Engineer: The target is ribonuclease VapC from an Acidobacteriota bacterium, possibly just one domain of it. Where does our 82-residue minibinder sit?

Target sequence: MRTCLVDTGPFVSYLDREDTTHVDVADFLNNFKGRLTTTGAVIGEVMYFISELPYGPVSFAEFLIASQTHIVPLTASREVLSAAELMHRYRDTPMDFADATLVLLSEQTGTTEILTLDRRGFSTYRTAKGKAFSLVLR

Starting binder: GLTPEERELERRIEALVAFFRKLAELVEEAGLEDFAEFHRSLAEQVERLGPKNARFLEILEDIARRYGSPEEAVERMKEIAR

The predicted pose of the binder on its target:
Amino acid sequence: MRTCLVDTGPFVSYLDREDTTHVDVADFLNNFKGRLTTTGAVIGEVMYFISELPYGPVSFAEFLIASQTHIVPLTASREVLSAAELMHRYRDTPMDFADATLVLLSEQTGTTEILTLDRRGFSTYRTAKGKAFSLVLR
Amino acid sequence: GLTPEERELERRIEALVAFFRKLAELVEEAGLEDFAEFHRSLAEQVERLGPKNARFLEILEDIARRYGSPEEAVERMKEIAR
């Protein structure tokens, strides 16, 4: 079964139909047959950005249930330390915490396919084994 | 009378309300009272606010299609409540 990591941008874009990338993101999500996976930090970031949208948080919760998105917390102190080390390594990009947790999730699962709007960032990041991410949006 | 566009909007709202009310009923039968209250509230909000917010109706319609049916949705909610 094909697995795809999901970043903050696509979730926000999906929930905001007026977003310029909404159509491309919705098309991918509606046609993707595999497992979506993401991190707790991404969830928190999405909830922050969509709080001002009417029904934003409710719609996001419903989407996560309906899509059966697998959410990996990555909240142990050791994982937070690993994320901080990544953020330092990529401080000039810069990498934020949610991005770092997606890199850690890739390392834990072997998954490198990612739905993201941050092409520059995720074209740059590498896993500990040196693997590049495969960006599923053009 | 209503325009064709207004009549279509009413049908869309009615369909979503029916979906989430049926879902609330099924999750209540499954013993998931918090999910039941949540979905009853969502159905009420769709009925009251849906005419004013076509963007969120479209998103909720996409989500309902992804569930497939209220029966399929309750099975997913049982899994997360486990």

Analyst: On target helices carrying Y14, L15, N30 and much of the stretch from G56 to S67, plus loop residues including D16, R17, L53, Y55 and Q68. All structures and binding effects here are computed, not measured. Each mutant is compared with the parent, the best design so far.

Engineer: What is the expected outcome of the binder swap R55->G?

Analyst: Binding is likely much improved, and this becomes the parent. The arginine, in helix 3, forms a salt bridge with target D16 and lies against R17 and E18, while glycine only grazes R17. Removing a positive charge beside target R17 may help, but the contacts don't establish why.

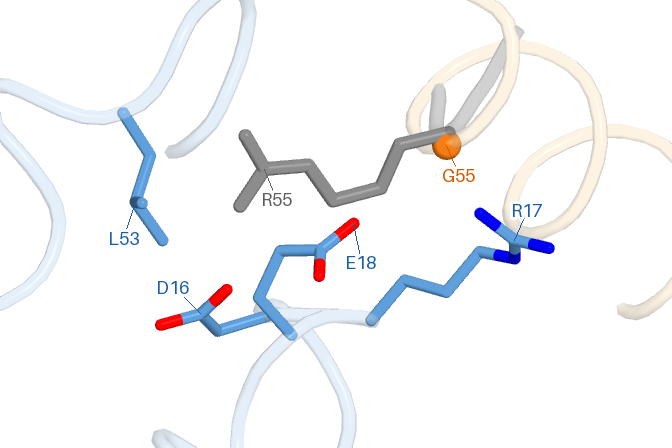
R55->G near target D16, R17 and E18, with the old side chain gray, the new orange and target residues blue. Each close-up shows one of several predicted models, with close polar atoms joined by dashes; the discussion ignores those that don't recur across predictions.

Engineer: Does R66->I + R76->I do anything to binding?

Analyst: Yes, it is predicted to strengthen it greatly, so both swaps carry forward. Binder R66 hydrogen-bonds to target N30 and the L29 backbone, and R76, in helix 4, to the A66 backbone. Without those bonds, I66 nestles against target N30, F63 and A66, and I76 against I65 and Q68. Binder D62 takes up bonding to N30. Compact hydrophobic groups plausibly suit this largely nonpolar patch, though neither swap can take sole credit.

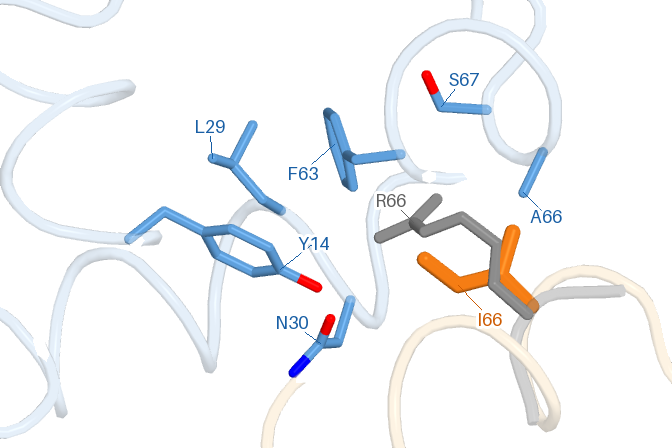
R66->I with target N30, F63 and A66.

Engineer: Is F20->R + L23->I likely to gain or lose affinity?

Analyst: Likely to lose a lot. In helix 1, F20 rests against target E62, and arginine makes a salt bridge there instead, while binder H39 loses its hydrogen bond to E62. Position 23 goes from marginal contact to nothing steady.

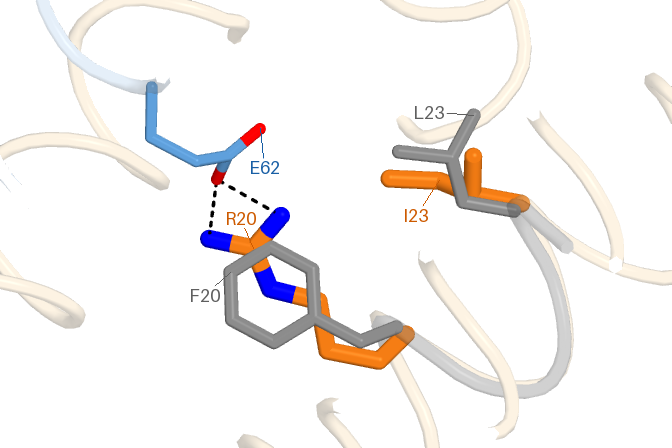
F20->R + L23->I beside target E62.

Engineer: Should L23->Y + Y67->S keep, gain or lose binding?

Analyst: It is expected to lose binding heavily. Binder Y67 hydrogen-bonds to target E62 and covers I65 and A66, whereas serine hardly reaches A66. The new Y23 only skims the target. Losing the ring at 67 is the probable cause, though it isn't isolated.

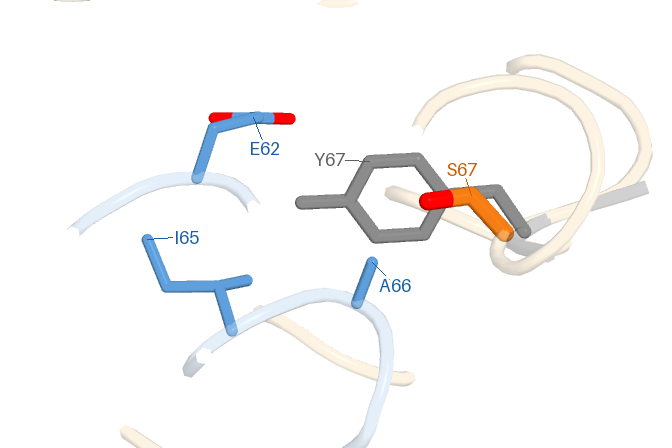
Y67->S with target E62, I65 and A66.

Engineer: How does F20->R alone alter the interaction?

Analyst: The modelled interaction is greatly diminished, so this swap does damage without L23->I. Again the salt bridge to target E62 appears and binder H39 lets go. The new charge pair apparently cannot repay the disturbance around that glutamate.

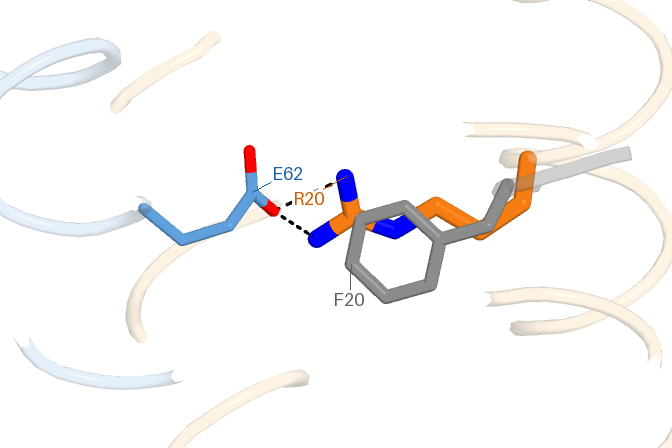
F20->R beside target E62.

Engineer: What do you expect from N53->S + E58->L?

Analyst: Binding is likely impaired. Binder N53, in a loop, leans on target Y55, which serine scarcely meets. Leucine at 58 still touches target R17 but cannot form the glutamate's salt bridge. Binder F56 also loses some packing, so blame is hard to place.

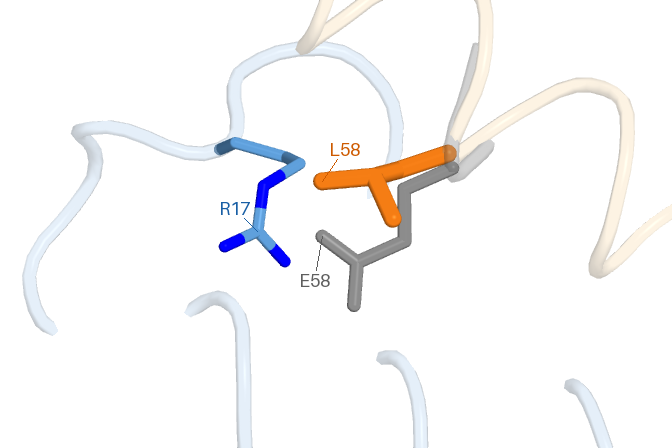
E58->L beside target R17.

Engineer: Does F20->M + I76->R make any difference?

Analyst: Yes, predicted binding is far weaker. Methionine keeps little of the phenylalanine's contact with target E62. The restored arginine regains its bond to the target A66 backbone but gives up I65. Both swaps sacrifice packing, and either could be responsible.

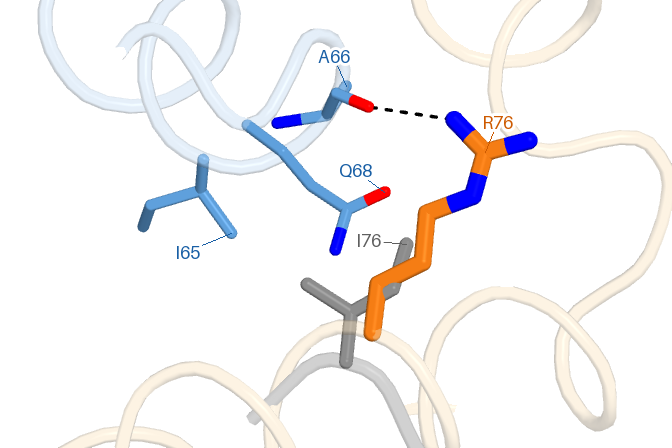
I76->R with target I65, A66 and Q68.

Engineer: Which way does predicted affinity go with L42->F + I80->A?

Analyst: Probably down. In helix 2, phenylalanine keeps the leucine's contact with target E62 and adds V58, but alanine in helix 4 no longer holds target I65. Uncovering that hydrophobic residue may outweigh the added contact, or the ring may fit poorly.

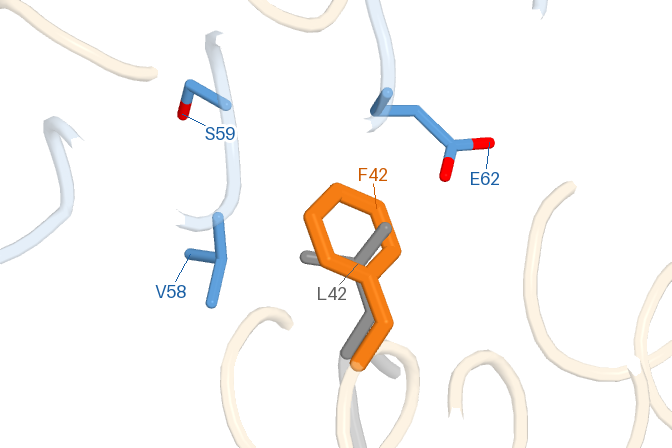
L42->F with target V58, S59 and E62.

Engineer: Is binding kept, gained or lost with D62->T + I76->Q?

Analyst: A large loss is expected. Threonine drops binder D62's hydrogen bond to target N30, and glutamine touches target Q68 but not I65. As with arginine, a polar residue at 76 leaves I65, though again a second swap clouds the cause.

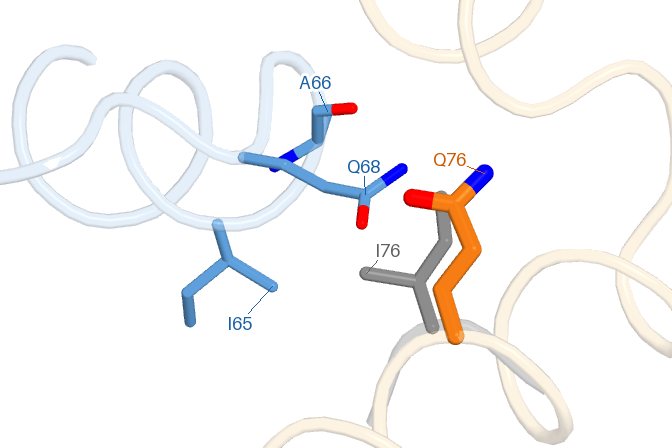
I76->Q with target I65, A66 and Q68.

Engineer: What does L23->V + F38->Y do to the interaction?

Analyst: It leaves the predicted interaction about the same, and the parent stays. Valine gives up a marginal contact with target E62. Binder F38 lies against target V58, and tyrosine hydrogen-bonds to that residue's backbone instead, a trade that seems roughly even.

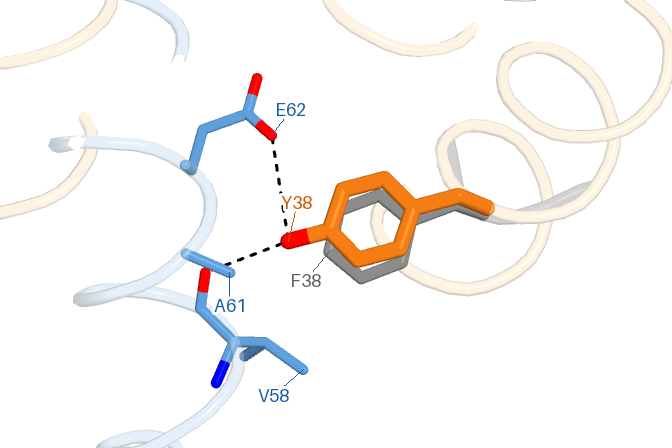
F38->Y with target V58, A61 and E62.

Engineer: How should L42->I + L49->E compare with the parent?

Analyst: Binding is likely worse. Isoleucine still meets target E62 and adds V58, and glutamate, in a binder loop, still meets target Y55. Those contacts explain little, although a charge may be a poorer partner for the ring, and binder F56 loses much of its packing.

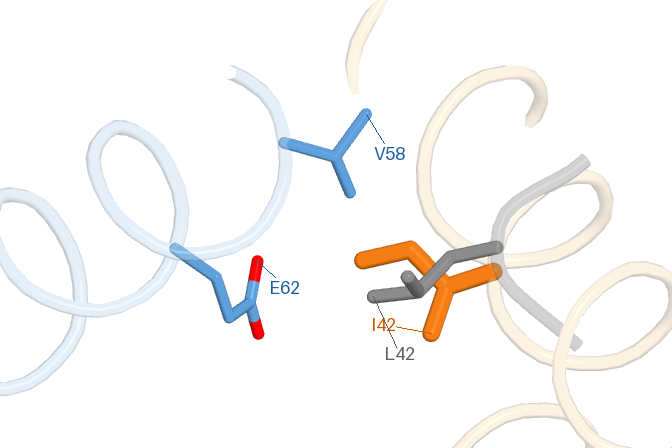
L42->I with target V58 and E62.

Engineer: Does N53->L + L60->Y affect binding?

Analyst: Yes, it is computed to weaken it sharply. L53 on the binder keeps the contact with target Y55. Tyrosine at 60 adds a hydrogen bond to target S59, which the original leucine only touches, and reaches E62. Binder F20 and L42 lose E62, suggesting that the larger ring crowds them out.

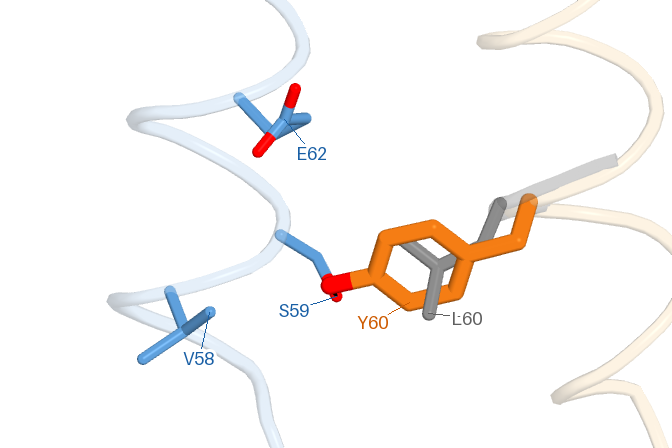
L60->Y with target V58, S59 and E62.

Engineer: Is N53->K + I63->N predicted to raise or lower affinity?

Analyst: It is predicted to lower it greatly. In the parent, N53 touches target Y55, and I63 sits against target E62 and F63. The mutant's placement is too uncertain to describe new contacts. A polar amide in that central hydrophobic spot could be costly, but the lysine may contribute.

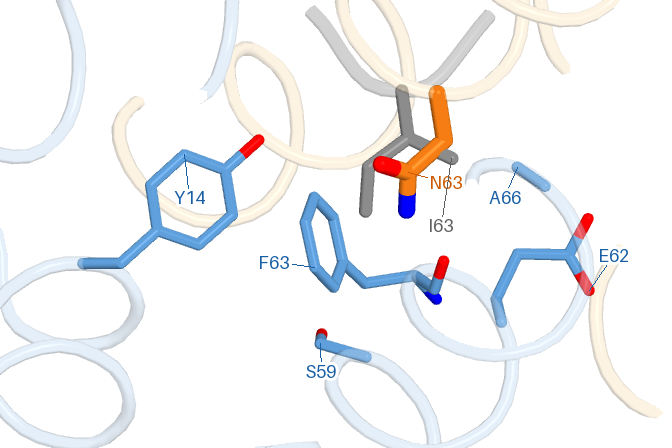
I63->N with target S59, E62 and F63.

Engineer: Is F56->Q expected to keep, gain or lose binding?

Analyst: Likely to keep it, without replacing the parent. The binder's phenylalanine spreads over target L53, Y55, G56 and S59. Glutamine retains Y55 and hydrogen-bonds to S59, which may compensate. The ring appears dispensable, so its lost packing in earlier mutants is a doubtful explanation for them.

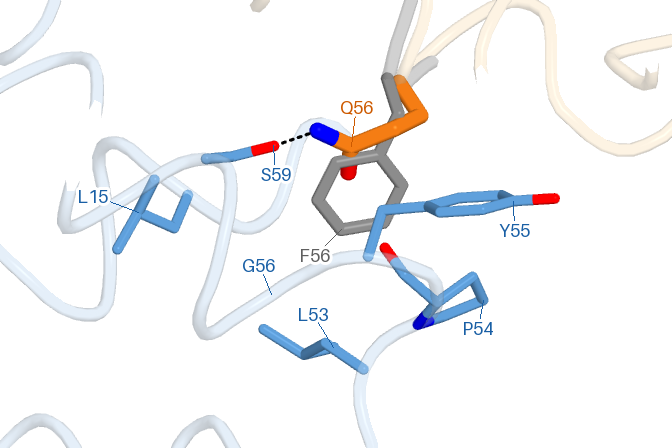
F56->Q with target L53, Y55, G56 and S59.

Engineer: How does E58->K change the interaction?

Analyst: Hardly at all in the prediction, so the parent stands. Lysine still lies along target R17, with no salt bridge. Since even reversing the charge is tolerated, that bridge seems worth little, and its loss probably doesn't explain N53->S + E58->L.

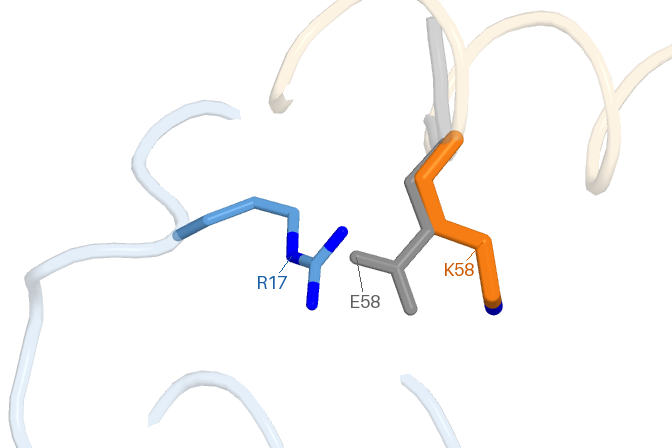
E58->K beside target R17.

Engineer: What is the outlook for L42->D + F56->M?

Analyst: Binding is likely severely impaired. Aspartate puts a negative charge beside target E62, where leucine offers neutral packing, and binder H39 and Y67 lose packing there too. Methionine at 56 retains only target Y55. Given that glutamine is tolerated at 56, charge repulsion is the stronger suspect.

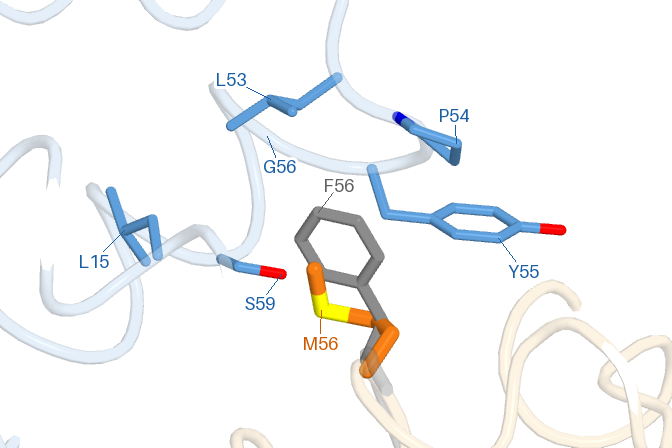
F56->M with target L53, Y55, G56 and S59.

Engineer: Which design is best overall?

Analyst: The one carrying R55->G + R66->I + R76->I. It is predicted to bind far better than the start, with a confidently modelled interface.

Final binder: GLTPEERELERRIEALVAFFRKLAELVEEAGLEDFAEFHRSLAEQVERLGPKNAGFLEILEDIARIYGSPEEAVEIMKEIAR

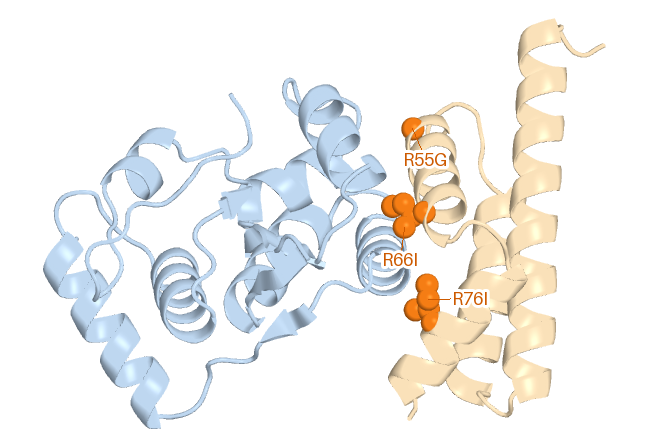
The whole final complex, with the target pale blue, the binder pale orange and side chains that differ from the start as orange spheres.

Engineer: So what does this target want from a binder?

Analyst: The predictions favor hydrophobic cover for target F63, I65 and A66, supplied by binder I63, I66, I76, M77 and I80. Around target E62, they favor F20, L42 and hydrogen bonds from H39 and Y67. They also support glycine over arginine at binder 55 and, less directly, keeping D62 bonded to target N30 and N53 and L49 against target Y55.

In the predictions, binder 56 accepts glutamine, 58 accepts either charge, and valine at 23 with tyrosine at 38 is tolerated. The clearest thing to avoid is arginine at 20. Paired swaps also caution against an acid at 42, a bulky ring at 60, polar residues at 63 or 76, and small ones at 67 or 80. At this site, an added salt bridge or hydrogen bond does not appear to repay disrupted packing around target E62 or I65.